Reading the interface of a minibinder against a leucine-rich repeat protein

Target, a leucine-rich repeat protein from Perkinsela sp. CCAP 1560/4: MFFMSFLLVDPIAIGRADKHSMPHQTLMEMLVADLQDKKCFRDKNGDFHDINSWEGISLTQDGEVDSIDLDCYVDFRFFDDSDDEDNDDEDPDAEGVVRPGGSIDLQWIPSSVTDFSAPDLKLAGSIDTRTLPRELNDLNLENNRFSGTFNAAGLPQSVHILNVSHNQLCGSLDLTSLPQKLRVFDVSHNDFSGSINLSSLPTKLNALLLQDNRLSGSIDLRFLPRKLLNCRLEQNKFEQEVVVFASDRSRMSRVFLDNGKFQSFVDADGGKVPMNVSANGKVVSLRIC

Starting binder, 89 residues: MKSKRKKKTAKKYITKLAMDQIKFEKAELKKNVNDKKEYEEQLNAKIKYFVEEAFDSFLDYLSDDVEEEEKEELHEEVLKVVKAKVKKL

In silico complex, binder last:
């Protein structure tokens, strides 16, 4: 039995080399192909439903996929933005929560997609930032099992929101190559290591969330962008004698660091920076007034 | 659809940004303010302040595609969510 023309032309091989010409139905089927549970996308015969009927998928009038929101599996879990040690753990396997599992290959995300969200789904795979849609605004892969390195320089320049927290990502972070439109960079709760350079953060950045990694070396807080509200660096391996902040008191950033790893906190003029210690004593919070 | 998606994302991160600030501010208020009525008044003022601060940082993300009335509704939704989360702290 032959698929009519498929044996003469290998559509999978052609698709990898010429993705932009593939039907969006085919791209979406490839995207979900390695999920462990994909019953919600298939009929009783095992054939995929038309993507018009897939919950969480948004199409333009031209039939192009513009948004993929797999949060519909676990919508109530998105409210859990807690990363404090004192908070109760949420069990991702809680009864009544359907999680596809398996793996996902992000290279098959249609190029027209501007928003991709797949949190809390027990998804494995890697994140090749260079294959992400170039018009992508928001990426949420929070609380999965993604692994491998993360190439920040490969991120689409259009990205505003990136959340890959609570995964198994590793390697170093080049924070000097972040997209200029980035507002939220959340790579917390991974296995990132090495030193970081905070001198060239995007000017629109509101949140830098790096807590609970293996980042090390010294840090320089003199150059934080003016719009940065939260800078989470606790639960890492940073250690140094003196941490230096900018002297500019118009900055409103709150910086979180491990307690007991630093001798003093000063601004560039040598003035002391106010600090508060968390209830459990493990974290210090610093804000120039 | 584009408006709804942007509002959902903004709500999530405005809430997260505000809560990070309020968590430490609530702990500081508990140390320094003994009167229950004064404590509640100051806590509510801080909640409003940090929600406003975080919301203002996202105004240009919401762009001209989100109408002013929708932005006001979003602000009130975030305020309600943050107040509920602060009670659980």
């Amino acid at each position: 039995m032959f698929f009519m023309s498929f044996l003469l032309v290998d559509p999978i091989a052609i698709g990898r080399a010429d993705k932009h010409s593939m039907p969006h139905q085919t791209l979406m089927e490839m995207l979900v192909a390695d999920l462990q549970d994909k019953k919600c996308f298939r009929d009783k015969n095992g054939d995929f439903h038309d993507i018009n009927s897939w919950e969480g998928i948004s199409l333009t009038q031209d039939g192009e996929v513009d948004s993929i929101d797999l949060d519909c599996y676990v919508d109530f879990r998105f409210f859990d933005d807690s990363d404090d040690e004192d908070n109760d753990d949420e069990d991702p396997d809680a009864e009544g929560v359907v999680r596809p599992g398996g793996s996902i290959d992000l290279q098959w995300i249609p190029s027209s997609v501007t928003d991709f969200s797949a949190p809390d789904l027990k998804l494995a795979g890697s994140i090749d930032t260079r294959t992400l849609p170039r018009e992508l605004n928001d990426l949420n892969l929070e609380n999965n099992r993604f692994s491998g390195t993360f190439n920040a320089a490969g991120l689409p320049q259009s990205v505003h929101i990136l959340n890959v927290s609570h995964n198994q990502l590793c390697g170093s972070l080049d924070l000097t190559s972040l997209p200029q439109k980035l507002r939220v960079f959340d790579v917390s709760h991974n296995d990132f290591s090495g030193s970081i350079n905070l001198s060239s953060l995007p000017t629109k950045l509101n949140a830098l969330l790096l807590q609970d990694n293996r980042l090390s070396g010294s840090i320089d807080l003199r150059f934080l962008p003016r719009k940065l509200l939260n800078c989470r660096l606790e639960q890492n391996k940073f250690e140094q004698e003196v941490v230096v902040f900018a002297s500019d008191r118009s900055r409103m950033s709150r910086v979180f660091l491990d307690n007991g790893k630093f001798q003093s906190f000063v601004d560039a003029d040598g003035g002391k920076v106010p600090m508060n210690v968390s209830a459990n004593g493990k974290v210090v919070s610093l804000r120039i007034c | 659809m584009k408006s709804k998606r942007k509002k959902k994302t903004a709500k999530k991160y405005i809430t997260k940004l505000a809560m990070d600030q309020i968590k430490f501010e609530k702990a500081e208020l508990k140390k320094n303010v003994n009167d229950k009525k004064e404590y509640e008044e100051q806590l509510n003022a801080k909640i409003k302040y940090f929600v406003e601060e975080a919301f203002d940082s996202f105004l240009d993300y919401l762009s001209d595609d989100v109408e002013e009335e929708e932005k006001e509704e979003l602000h009130e939704e975030v305020l309600k969510v943050v107040k509920a989360k602060v009670k659980k702290l």

The site is mostly a sheet of target strands with adjoining loops, mixing acidic, basic, polar and hydrophobic side chains. The binder has three helices and meets it with helices 1 and 2. All structures and binding effects here are computed estimates, and only experiments could confirm them.

Each design is compared with the template, meaning the best design so far. Changed residues always belong to the binder, and the partners they contact belong to the target.

1. Helix 1 takes histidine in place of Arg5, arginine in place of Lys8 and serine in place of Glu25. The originals form salt bridges with Asp115, the Asp69/Asp71 pair and Arg254, respectively. The design ranks about the same, so the template stays. His5 hydrogen-bonds to Asp115 and Asp138, Arg8 keeps both bridges, and Ser25 has no lasting partner. The bridge from position 25 looks dispensable, unless the other changes compensate.

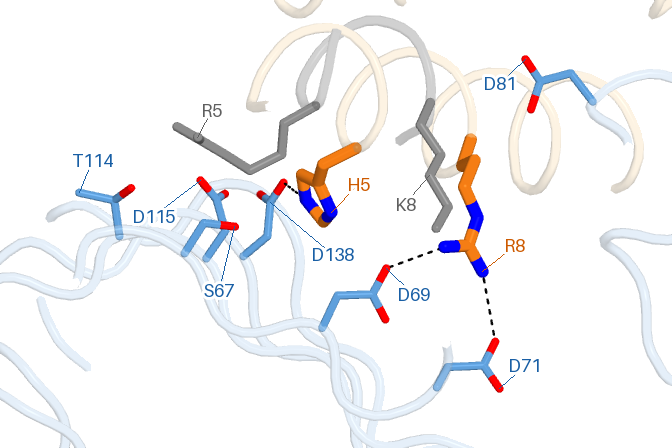
Arginine in place of Lys8 and histidine in place of Arg5 near target Asp69, Asp71, Asp115 and Asp138, with old side chains gray, new ones orange and target residues blue. The close-ups each come from a single predicted structure, whose polar contacts are dashed; the text counts only contacts that most of the models share.

2. Leucine goes in place of Lys12, which pairs with Glu142 from helix 1. The predicted effect is neutral, and the change is dropped. Leu12 finds no partner and binder Lys16 leaves target Leu209. The Glu142 bridge apparently adds little, as is common when water competes for charged groups.

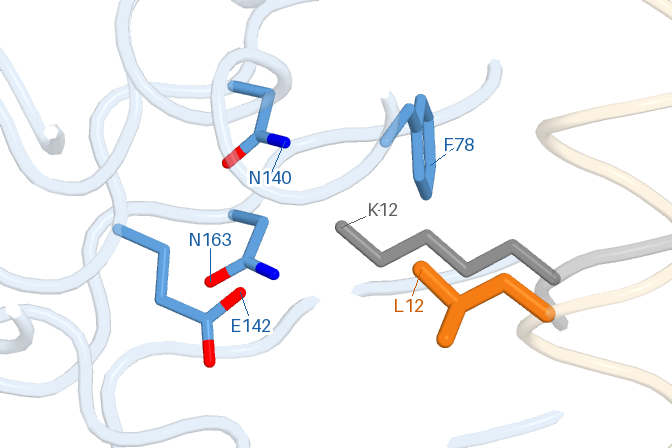
Leucine in place of Lys12, with target Asn140, Glu142 and Asn163.

3. This design has glutamine in place of Leu17, tyrosine in place of Phe24, valine in place of Tyr49 and methionine in place of Lys85. Leu17 rests on Ala207 and Asn230, its backbone bonding to the latter, while Phe24 lies against Phe256, Ser278 and Ser285. Tyr49 grazes Met252 and Arg287, and Lys85 is free. It ranks worse and is set aside. Tyr24 keeps the same partners, and Val49 and Met85 have none. Gln17 trades its contacts for Leu229, making the lost leucine a plausible cause, though it is not isolated.

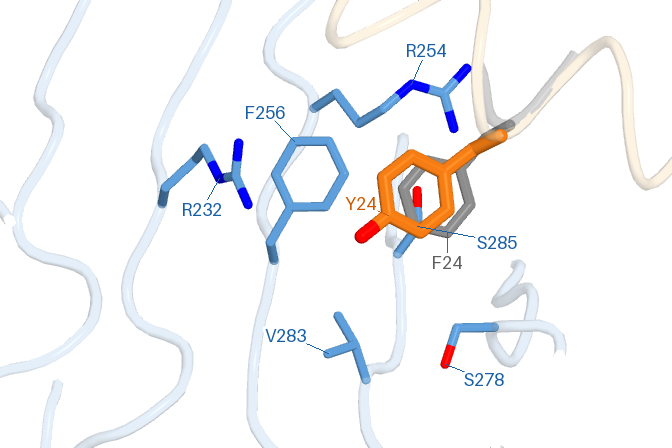
Tyrosine in place of Phe24, with target Phe256, Ser278 and Ser285.

4. The single change is histidine in place of Gln21, a helix 1 residue that hydrogen-bonds to Asn230, Arg254 and the Leu229 backbone, and also leans on Arg254. The design ranks better and becomes the template. His21 keeps all these contacts, so they do not explain the gain. Perhaps the rigid ring holds the same network with less freedom to lose. Elsewhere, binder Phe50 settles on Arg287 as binder Glu53 lets go of it.

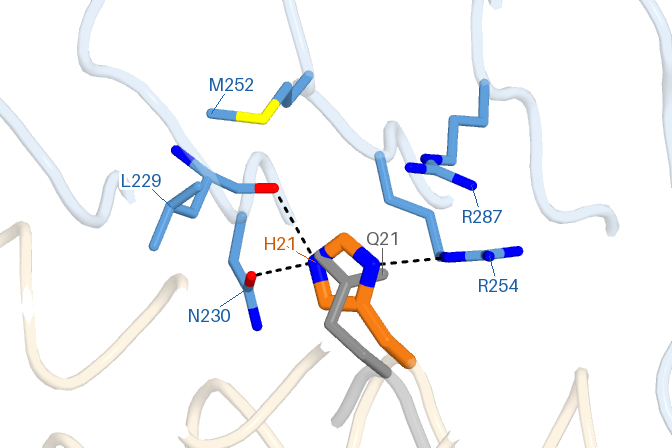
Histidine in place of Gln21, with target Leu229, Asn230 and Arg254.

5. Helix 1 gets glutamine in place of Arg5, tyrosine in place of Leu17 and tyrosine in place of Glu28. In this template Arg5 engages Ser67, Asp69 and Asp115, Leu17 sits on Asn230, and Glu28 brushes Asn276. The predicted effect is negative, so none is kept. Gln5 retains only Ser67, and Tyr28 has no partner. Tyr17 lies on Leu229 and Asn230 without the backbone bond, and binder His21 loses its bonds to both. The bulky ring may disturb that network, although the lost charge at position 5 could also matter.

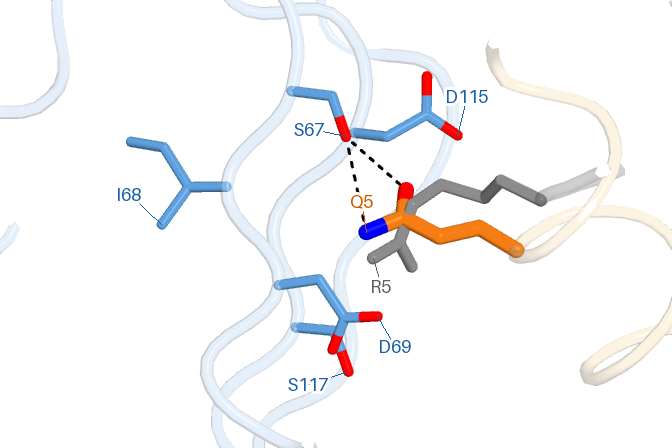
Glutamine in place of Arg5, with target Ser67, Asp69 and Asp115.

6. Here we have methionine in place of Lys12, valine in place of Glu25 and isoleucine in place of Phe58. The first two originals pair with Glu142 and Arg254, while Phe58, on helix 2, covers Val184. The design ranks far worse and is discarded. Both bridges vanish, Ile58 only skims Asn206, and binder Ser57 loses its backbone bond to Arg183. Since each bridge was lost earlier without harm, suspicion falls on removing the aromatic ring, though valine's weak helix preference may contribute.

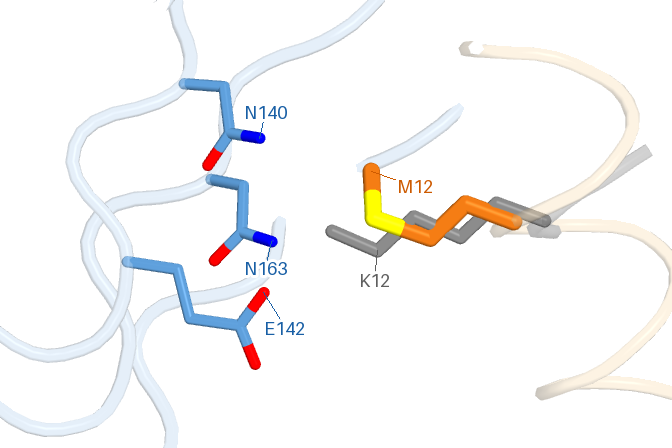
Methionine in place of Lys12, with target Asn140, Glu142 and Asn163.

7. Glycine goes in place of Asp20, a helix 1 residue that hydrogen-bonds to Asn230, forms a salt bridge with Arg232 and touches Phe256. The predicted effect is strongly negative, and the template stands. Gly20 makes only glancing contacts, and binder Phe58 comes off Val184. This one change removes both polar links and probably loosens the helix too.

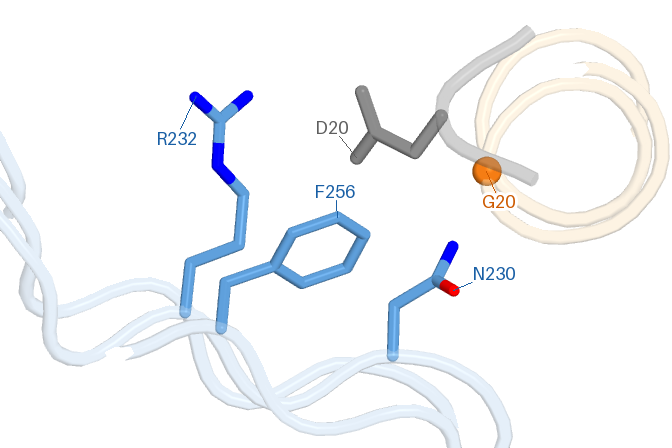
Glycine in place of Asp20, with target Asn230, Arg232 and Phe256.

8. This design uses glutamate in place of Asp20, asparagine in place of Asp60 and methionine in place of Lys85. Asp20 links Asn230 and Arg232, Asp60 on helix 2 pairs with Arg183, and Lys85 on helix 3 grazes target Asp83. It ranks far worse and is not kept. Glu20 holds Arg232 but loses Asn230 and Phe256, suggesting that the extra methylene misplaces the carboxylate. Asn60 also gives up its bridge, which may share the blame, and Met85 is free.

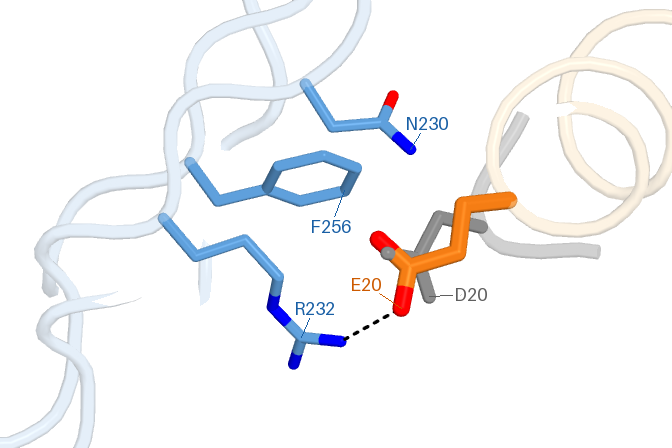
Glutamate in place of Asp20, with target Asn230, Arg232 and Phe256.

9. Glutamate in place of Asp20 now comes with glutamine in place of Glu25 and proline in place of Ser57. Besides the Asp20 contacts, this involves Glu25's bridge to Arg254, and Ser57's contact with Asn206 and backbone bond to Arg183. The predicted effect is strongly negative, leaving the template unchanged. Glu20 again keeps only Arg232, Gln25 has no partner, and Pro57 keeps only Asn206. Charge alone seems insufficient at position 20, but proline could also be distorting helix 2.

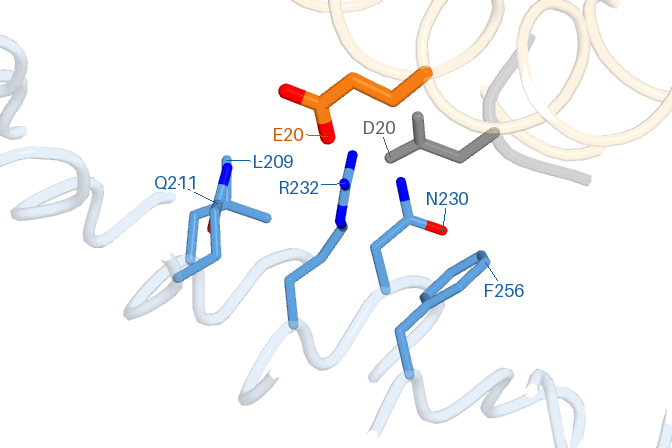
Glutamate in place of Asp20, with target Leu209, Gln211, Asn230, Arg232 and Phe256.

10. The changes are asparagine in place of Arg5, glutamine in place of Asp20, asparagine in place of Val81 and glycine in place of Lys85. Arg5 reaches Ser67, Asp69 and Asp115, Asp20 holds Asn230 and Arg232, and the two helix 3 residues have little or no target contact. The design ranks far worse and is dropped. Asn5 keeps only Ser67. Gln20 bonds to Asn230 but loses Arg232, the reverse of glutamate, so both links may be needed. Asn81 and Gly85 touch nothing on the target but could weaken the fold.

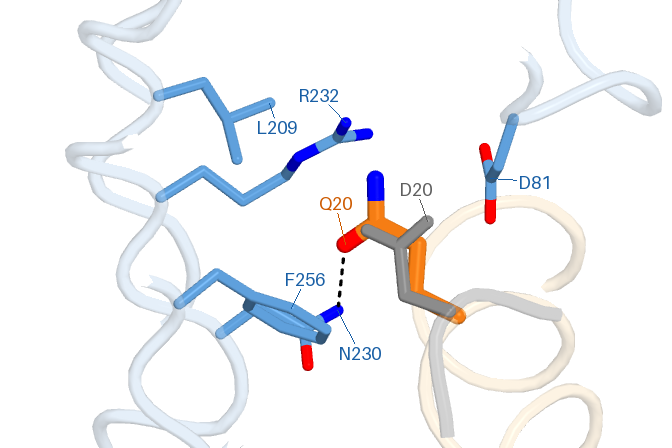
Glutamine in place of Asp20, with target Asn230, Arg232 and Phe256.

11. This design has methionine in place of Lys7, valine in place of Phe24, alanine in place of Ser57 and arginine in place of Lys83. Neither lysine engages the target. Phe24 spans Phe256, Asn276, Ser278 and Ser285, and Ser57 meets Arg183 and Asn206. The predicted effect is positive, and all four enter the template. Val24 fits against Arg254, Phe256 and Asn276, Ala57 makes only light contacts, and Met7 and Arg83 make none. The smaller valine may seat helix 1 better, and alanine favors helices, but the credit cannot be divided.

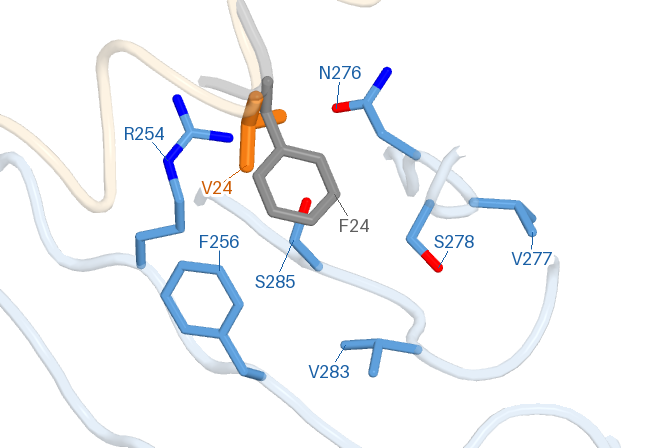
Valine in place of Phe24, with target Arg254, Phe256, Asn276, Ser278 and Ser285.

12. Helix 1 takes asparagine in place of Ala27, which has no partner. Helix 2 takes leucine in place of Glu53, which lies on Met252, and valine in place of Ala54, which just reaches Leu229. The design ranks better and is the new template. Asn27 bonds to the Val277 backbone, Leu53 covers Leu229 and Met252, and Val54 also presses on Leu229. Burying this hydrophobic patch under nonpolar side chains is a likely reason, though the new hydrogen bond could help.

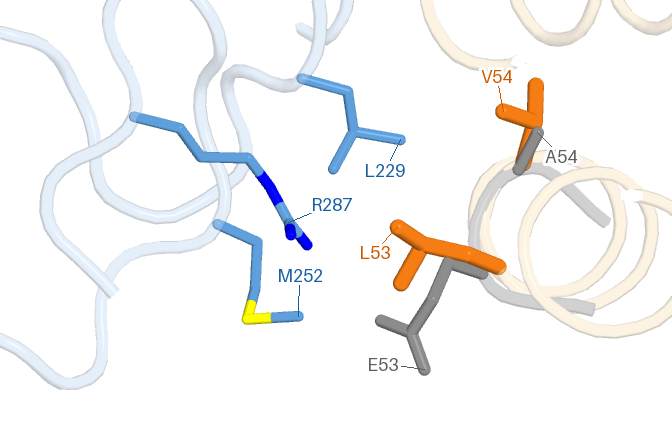
Leucine in place of Glu53 and valine in place of Ala54, with target Leu229, Met252 and Arg287.

13. Phenylalanine goes in place of Tyr49, glutamate in place of Asp64 and glutamate in place of Ala84. Only Tyr49 reaches the target, brushing Met252 and Arg287 from helix 2. The ranking hardly moves, so the template stays. Phe49 rests on Met252 and both glutamates remain free. Binder Glu25 gains a bridge to Arg287, but binder Phe50 leaves that arginine and binder Asp60 loses its Arg183 bridge, so gains and losses may cancel.

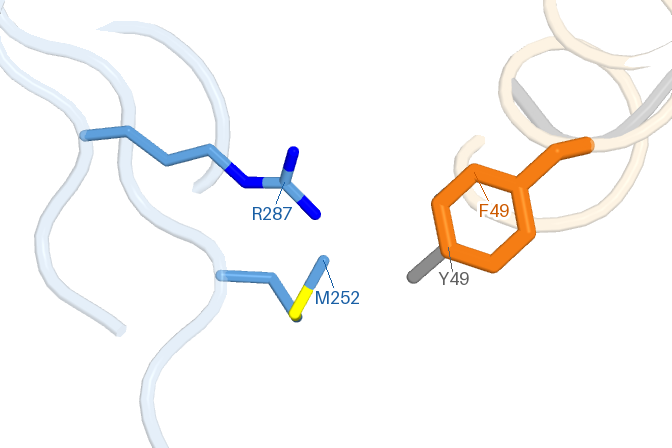
Phenylalanine in place of Tyr49, with target Met252 and Arg287.

14. Here the changes are threonine in place of Asp20, alanine in place of Val54 and phenylalanine in place of Tyr61. Asp20 engages Asn230, Arg232 and Phe256, and Val54 sits on Leu229. Tyr61, on helix 2, bonds to Asp138 and nestles against His160, Ile161 and Arg183. The predicted effect is strongly negative, and none is kept. Thr20 loses Arg232, Ala54 scarcely reaches Leu229, and Phe61, lacking the hydroxyl, loses Asp138. All three could contribute, but the result fits the other replacements of Asp20.

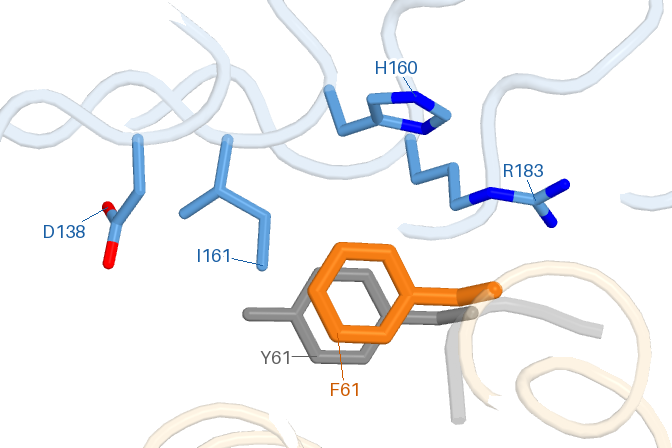
Phenylalanine in place of Tyr61, with target Asp138, His160, Ile161 and Arg183.

15. This design has arginine in place of Lys2, serine in place of Lys23 and glutamate in place of Lys85. The first two lysines have no partner in this template, and Lys85 only skirts the target's Glu85. It ranks about the same and is not adopted. None of the new side chains holds on to the target, which probably explains why even a charge reversal is tolerated.

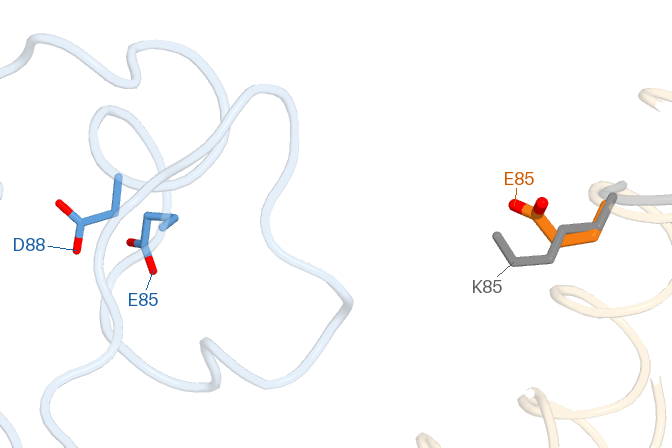
Glutamate in place of binder Lys85, with target Glu85 and Asp88.

16. We have valine in place of Thr15, serine in place of Asn27, leucine in place of Glu28 and tyrosine in place of Phe50. Thr15 is free, Asn27 bonds to the Val277 backbone, Glu28 rests on Asn276, and Phe50 lies on Arg287. The predicted effect is neutral, so the template holds. Val15 and Ser27 have no partners, Leu28 keeps Asn276, and Tyr50 hydrogen-bonds to Arg254 and Arg287. Either the Val277 bond matters little or the tyrosine makes up for it.

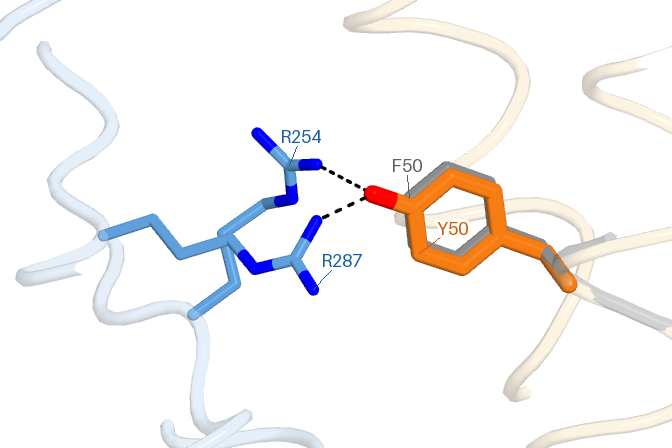
Tyrosine in place of Phe50, with target Arg254 and Arg287.

17. Arginine goes in place of Ala57, which lightly touches Arg183, Asn206 and Leu229 from helix 2. The design ranks level with the template and is not carried forward. Arg57 lies along Asn206, Lys227 and Leu229 and bonds to the Lys227 backbone, while its own backbone bonds to Arg183. These extra contacts bring no gain, perhaps because fixing a long, positive side chain near other basic residues has a cost.

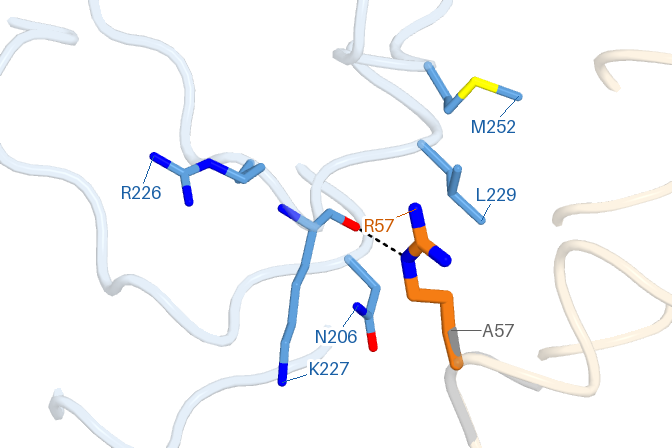
Arginine in place of Ala57, with target Asn206, Arg226, Lys227 and Leu229.

The best overall is design 12, which carries the changes from designs 4, 11 and 12. It ranks far better than the start, and its interface is predicted with confidence.

Final binder: MKSKRKMKTAKKYITKLAMDHIKVEKNELKKNVNDKKEYEEQLNAKIKYFVELVFDAFLDYLSDDVEEEEKEELHEEVLKVVRAKVKKL

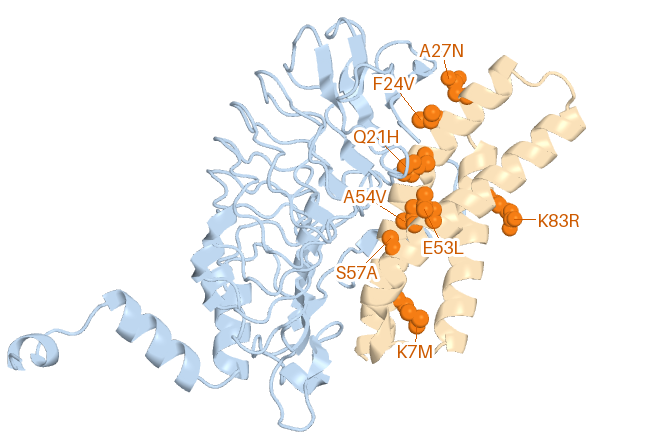
The final complex, with the target pale blue, the binder pale orange and side chains that differ from the start as orange spheres.

The predictions favor a binder anchored around target Asn230. Binder position 20 wants aspartate, the only residue tried that reaches both Asn230 and Arg232. Beside it, histidine at 21 is preferred to glutamine, and leucine at 17 appears to suit the surface around Ala207 and Leu209. Hydrophobic side chains at 53 and 54, covering target Leu229 and Met252, and a compact valine at 24 against target Phe256 are also favored, though only as parts of combined changes. Binder Phe58 and Tyr61 seem worth keeping, as does a side chain at 5 that can engage the target's aspartates.

The salt bridges from binder positions 12 and 25 look optional, and extra contacts at 57 bring no predicted benefit. Above all, avoid lengthening, neutralizing or removing the Asp20 side chain, and be wary of polar or bulky residues at 17 and of proline in helix 2.